# Mutations in a minibinder against a histidine kinase

The target was a histidine kinase from Alphaproteobacteria.

Target sequence: MTPYLPLLSVTVGAILATTGGFISGRLAARVEQRRRARFAATIGREVLASLQHVVVLLNDVHDRGDPFGRLTMRLIRSARREVELYERNREAMFEVGDDELRFQLHDLMTRLAITLDFLIDESQDKESEVARHAVAMAEAFDVFQRHCADIAPMIGRLQRHI

Starting binder: MSEEDKEEVKILLKEYYRLYRELMALARRSSEQLAQLLEELHKEVEEKKRKGELTPEELRGVISYQKFWMPKMKRRKREAEAEEGGEGG

All structures and outcomes were computed predictions, and no binding was measured.

## 1. Tyr65→Met

In the starting binder, the initial reference, Tyr65 on helix 3 lay against target Ala134, Val135 and Ala138. Methionine was predicted to be harmful, and the variant could not be placed reliably. In this sequence, the ring may have supplied packing that the interface could not spare.

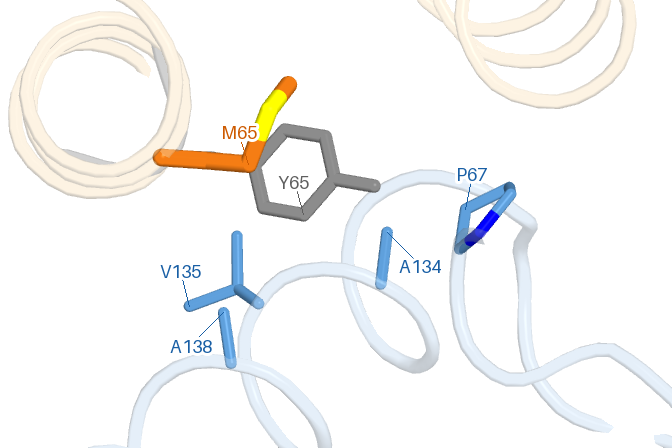
Tyr65→Met overlaid on the reference pose, with the old side chain gray, the new one orange, and target Pro67, Ala134, Val135 and Ala138 blue. Only one of the repeated predictions is pictured each time, with dashes for its possible hydrogen bonds; the text follows the consensus of the predictions, so the two can differ.

## 2. Met73→Arg

Binder Met73, on helix 3, only grazed target Asp63, Arg64 and Gly65. With arginine, the modelled interaction got weaker and its geometry became uncertain. Repulsion from target Arg64 was a possible cause.

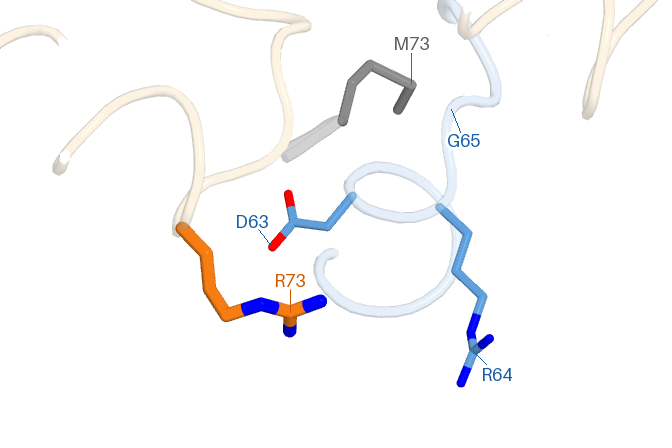
Met73→Arg overlaid on the reference pose, beside target Asp63, Arg64 and Gly65.

## 3. Glu32→Pro

Glu32, at the start of binder helix 2, had no consistent target partner. The proline variant was expected to be a weaker binder, and its placement was unresolved. The contacts did not explain this result.

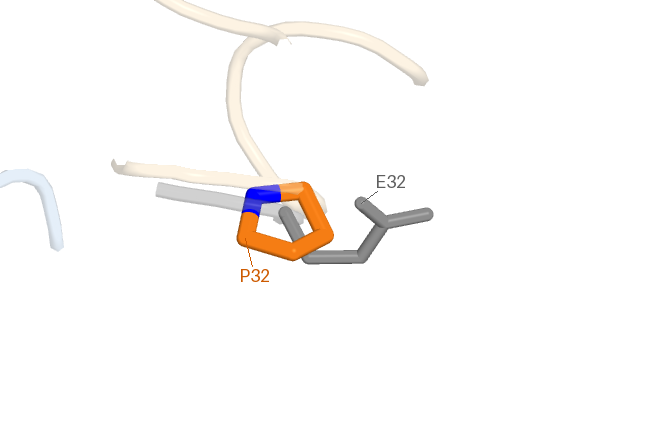
Glu32→Pro, with no target residue close enough to draw.

## 4. Leu34→Ile

Leu34 on binder helix 2 rested against target Pro67. Isoleucine was predicted to be harmful, leaving no dependable binding arrangement. Because both residues are hydrophobic and equal in size, leucine's shape or its suitability for a helix probably mattered.

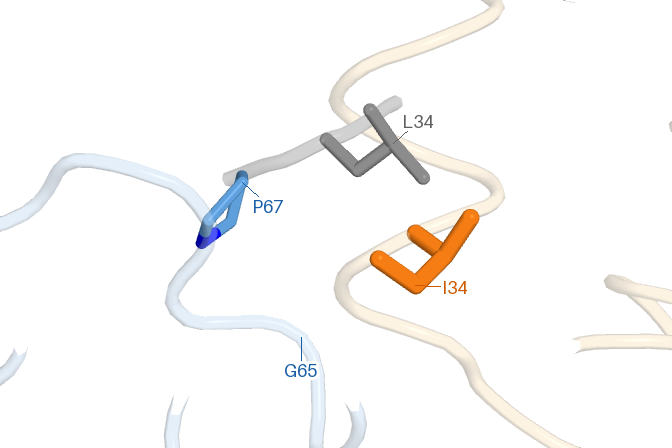
Leu34→Ile near target Gly65 and Pro67.

## 5. Trp69→Lys

Trp69 on binder helix 3 covered target His62, Gly65, Asp66 and Pro67. Lysine weakened the modelled interaction, and the binder's position became uncertain. A flexible, charged chain presumably could not replace the broad ring lying against this loop.

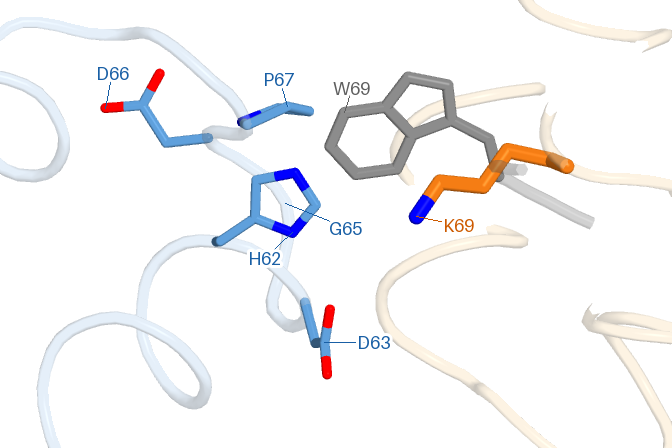
Trp69→Lys beside target His62, Gly65, Asp66 and Pro67.

## 6. Leu34→Trp

This mutation enlarged the binder side chain that met target Pro67. A weaker binder was expected, and no reliable complex emerged. Together with the isoleucine result, this suggested that the site needed leucine's particular fit more than hydrophobic bulk.

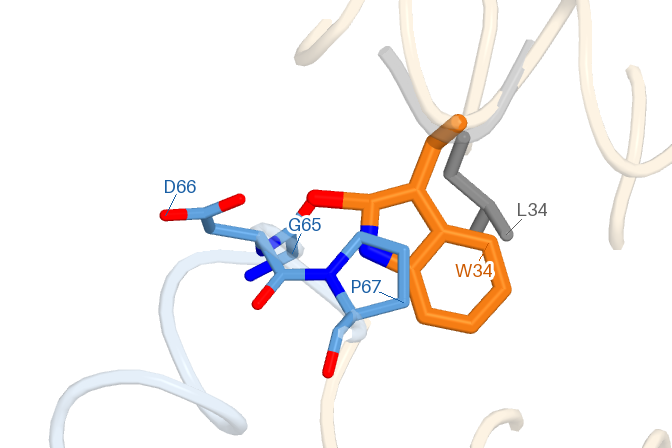
Leu34→Trp near target Gly65, Asp66 and Pro67.

## 7. Leu41→Val

Leu41 on binder helix 2 contacted target Ala131. With valine, the modelled interaction got much stronger, and this variant became the reference. Val41 still met Ala131, while binder Glu40 lost contact with target Val130. The shorter side chain may have let the helices settle together more comfortably, although the contacts alone did not explain so large a gain.

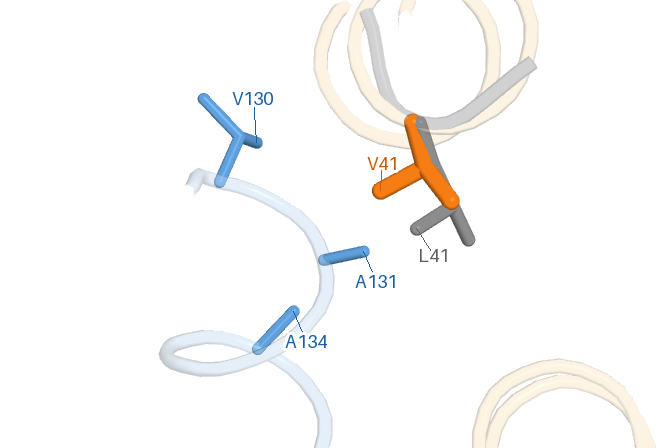
Leu41→Val facing target Val130, Ala131 and Ala134.

## 8. Val62→Ile + Lys72→Arg

On binder helix 3, Val62 brushed target Ala131 and Val135, and Lys72 formed a salt bridge with target Asp63. The pair was predicted to be helpful, and both mutations entered the reference.

Ile62 sat against target Ala131, while Arg72 traded the salt bridge for contact with target His62 and a hydrogen bond to target Gln145. Binder Phe68 also reached the target's own Phe68, and binder Met73 met target Gly65. Fuller hydrophobic packing and arginine's longer reach were both plausible contributors, but neither mutation was tested alone.

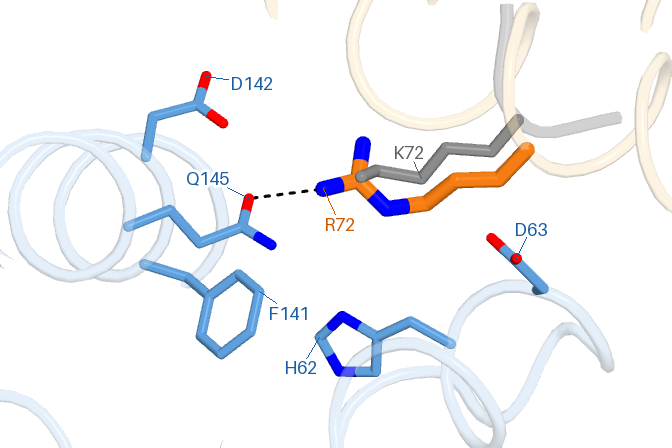
Lys72→Arg among target His62, Asp63, Phe141, Asp142 and Gln145.

## 9. Gly61→Phe + Trp69→Asn

On binder helix 3, Gly61 scarcely reached target Val135, whereas Trp69 spanned target His62 and the Gly65–Pro67 loop. This variant was expected to be a far weaker binder and had no well-defined placement. Loss of the tryptophan ring was a likely cause, consistent with variant 5, but crowding by phenylalanine could also have contributed.

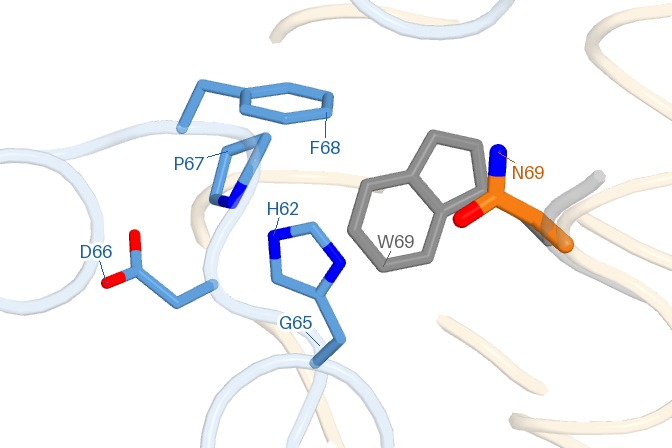
Trp69→Asn overlaid on the reference pose, near target His62, Gly65, Asp66, Pro67 and Phe68.

## 10. Ser31→Pro

Ser31, in a binder loop, touched target Gly65 and hydrogen-bonded to its backbone. Proline was predicted to be very harmful. Pro31 contacted target Arg64 and Gly65 but could not donate a hydrogen bond. Binder Phe68 lost its contacts with target Phe68, Ala138 and Phe141, despite gains elsewhere that included a salt bridge from binder Arg72 to target Asp63. The serine's hydrogen bond may have helped orient the whole binder.

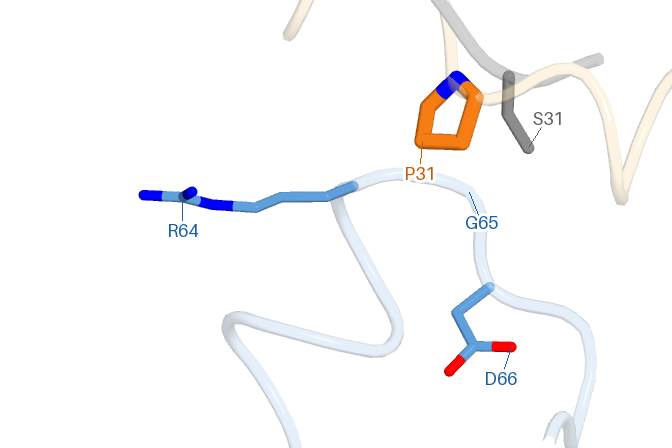
Ser31→Pro beside target Arg64, Gly65 and Asp66.

## 11. Ile62→Leu + Arg75→Asp

On binder helix 3, Ile62 touched target Ala131, and Arg75 formed a salt bridge with target Asp63. The modelled interaction became much weaker, with no trustworthy arrangement of the chains. Charge reversal probably turned attraction to Asp63 into repulsion, although its effect could not be separated from that of leucine.

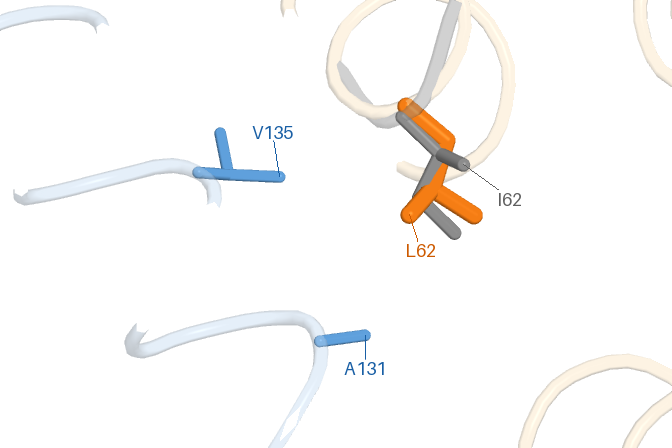
Ile62→Leu overlaid on the reference pose, facing target Ala131 and Val135.

## 12. Leu34→Pro

In the current reference, binder Leu34 made only glancing contact with target Gly65 and Pro67. Proline was expected to give a much weaker binder, and the complex was poorly defined. Besides removing leucine's fit, it may have distorted helix 2, since proline lacks a backbone amide hydrogen.

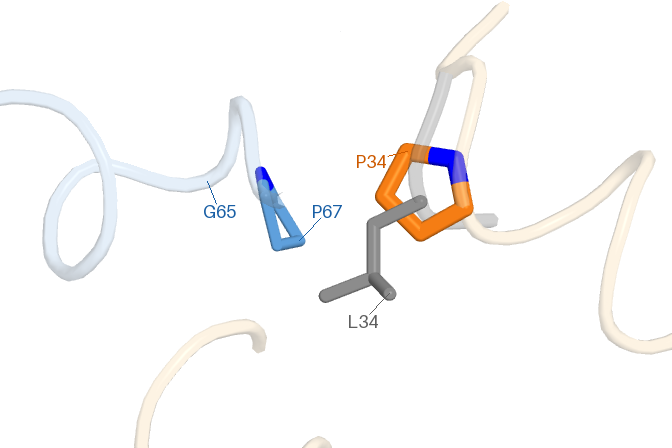
Leu34→Pro near target Gly65 and Pro67.

## 13. Leu34→His + Glu44→Ile

Binder Leu34 skimmed target Gly65 and Pro67. Farther along helix 2, Glu44 lay against target Glu129 and Val130 and hydrogen-bonded to the backbone of target Val130 and Ala131. Together, the mutations were predicted to be strongly harmful, and no dependable placement was found. Isoleucine removed a like-charge pairing with Glu129 but could not make glutamate's hydrogen bonds. That loss, the removal of Leu34, or both may have been responsible.

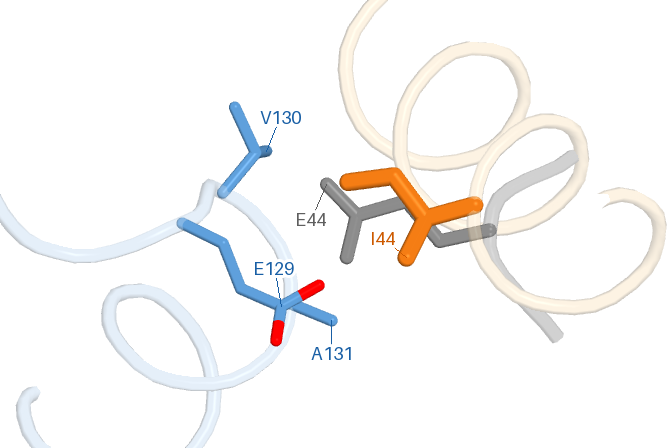
Glu44→Ile beside target Glu129, Val130 and Ala131.

## 14. Glu58→Arg

Glu58 on binder helix 3 sat near the similarly charged target Glu129. Arginine was predicted to be harmless but of no clear benefit, so the reference was kept. Arg58 formed a salt bridge with Glu129 while approaching target Arg132, possibly exchanging one repulsion for another.

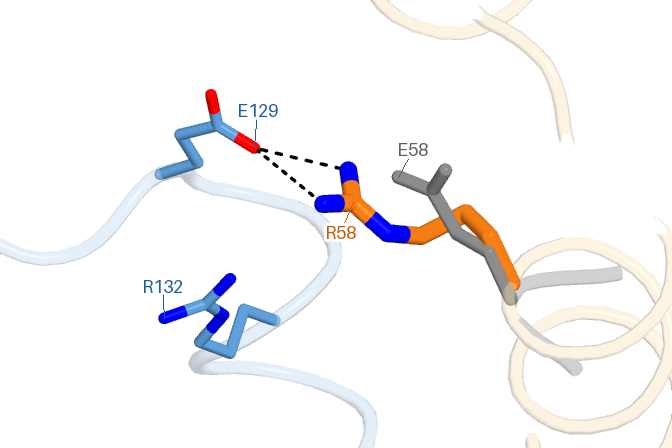
Glu58→Arg near target Glu129 and Arg132.

## 15. Glu44→Val + Arg72→Phe

Binder Glu44 hydrogen-bonded to the target backbone at Val130 and Ala131, while binder Arg72 touched target His62 and hydrogen-bonded to target Gln145. With both replaced, the modelled interaction got far weaker and the binding geometry was unresolved. Neither hydrophobic side chain could supply those bonds, a likely reason for the decline, though each mutation's share was unknown.

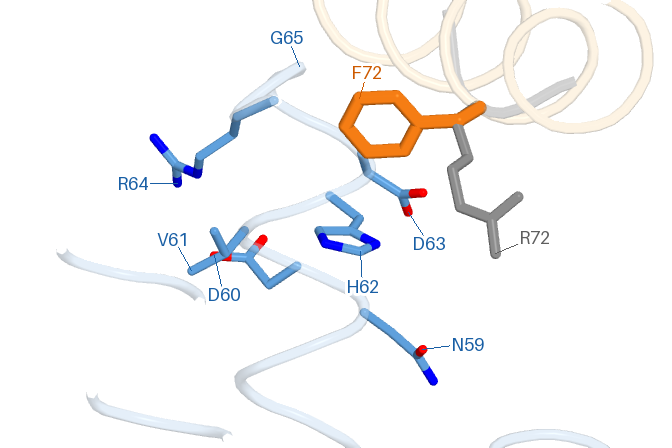
Arg72→Phe overlaid on the reference pose, alongside target Asn59 through Gly65.

## 16. Arg76→His

Arg76 on binder helix 3 lightly touched target Asp63 and Arg64. Histidine left the predicted interaction about the same and was not carried forward. His76 rested against Arg64, and binder Arg72 exchanged contact with target His62 for a salt bridge to Asp63. Gains and losses across the interface may have offset each other.

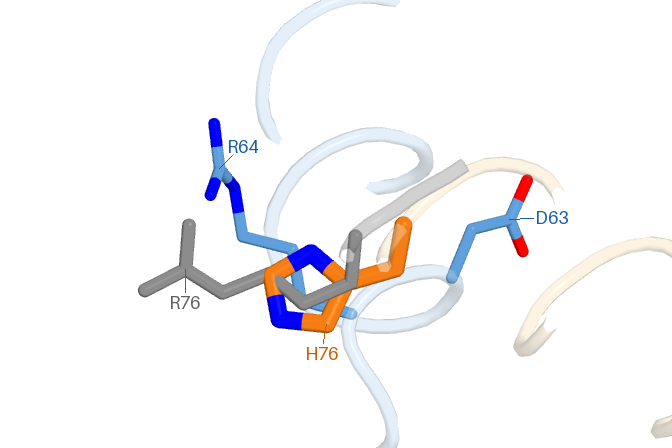
Arg76→His beside target Asp63 and Arg64.

## 17. Tyr65→Met

Binder Tyr65 still contacted target Ala134, Val135 and Ala138, now in a reference carrying Val41, Ile62 and Arg72. Methionine was predicted to be helpful here, and the variant became the reference.

Met65 kept the same partners. Binder Leu37 reached target Ala134, binder Arg72 gained a salt bridge to target Asp63, and binder Arg76 met target Arg64, while some contacts around the target's His62–Phe68 stretch were lost. The contrast with variant 1 suggested that the intervening mutations had altered the fit enough to favor a slimmer, flexible side chain.

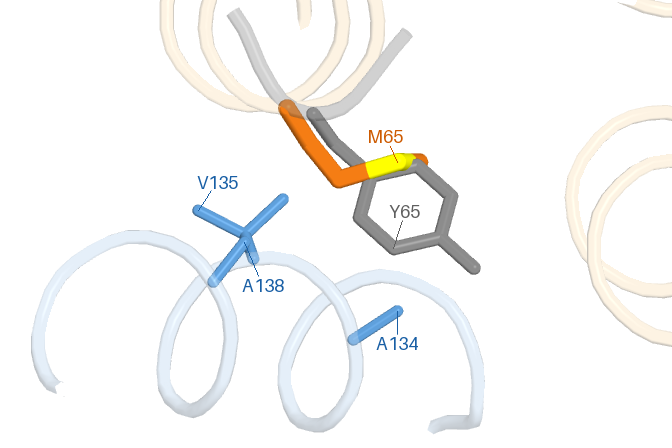
Tyr65→Met facing target Ala134, Val135 and Ala138.

## The final design and the target's preferences

The best design, Leu41→Val + Val62→Ile + Tyr65→Met + Lys72→Arg, had a confidently modelled interface and was expected to be a far stronger binder than the start.

Final sequence: MSEEDKEEVKILLKEYYRLYRELMALARRSSEQLAQLLEEVHKEVEEKKRKGELTPEELRGIISMQKFWMPRMKRRKREAEAEEGGEGG

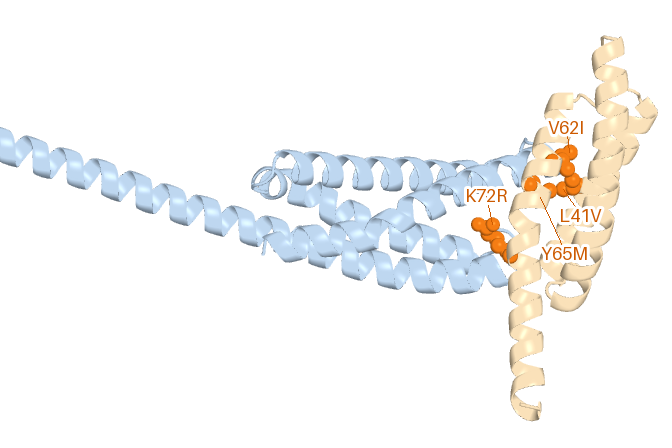
The final complex, with the target pale blue, the binder pale orange and the side chains that differ from the start as orange spheres.

The predictions favored moderately sized hydrophobic side chains against the target helix bearing Ala131, Ala134, Val135 and Ala138. Binder Leu37, Val41, Ile62 and Met65 covered this surface, with Phe68 extending to target Phe141. Valine at 41 gave a large predicted gain alone, whereas methionine at 65 helped only after the other mutations. At the target's Gly65–Pro67 loop, the favored binder residues were a broad tryptophan at 69, a hydrogen-bonding serine at 31, leucine at 34 and uncharged methionine at 73.

Polar contacts flanked this core. Binder Glu44 bonded to the target backbone at Val130 and Ala131, and binder Lys48 paired with target Glu129. At the other end, binder Arg72 engaged target Asp63, Asp142 and Gln145, with binder Arg75 also pairing with Asp63. Binder positions 58 and 76 tolerated the substitutions tried.

The predictions argued against proline at binder positions 31, 32 or 34, replacing Leu34 or Trp69, and arginine at 73. Hydrophobic residues at 44 or 72 and an acid at 75 were also disfavored, although that evidence came only from paired mutations.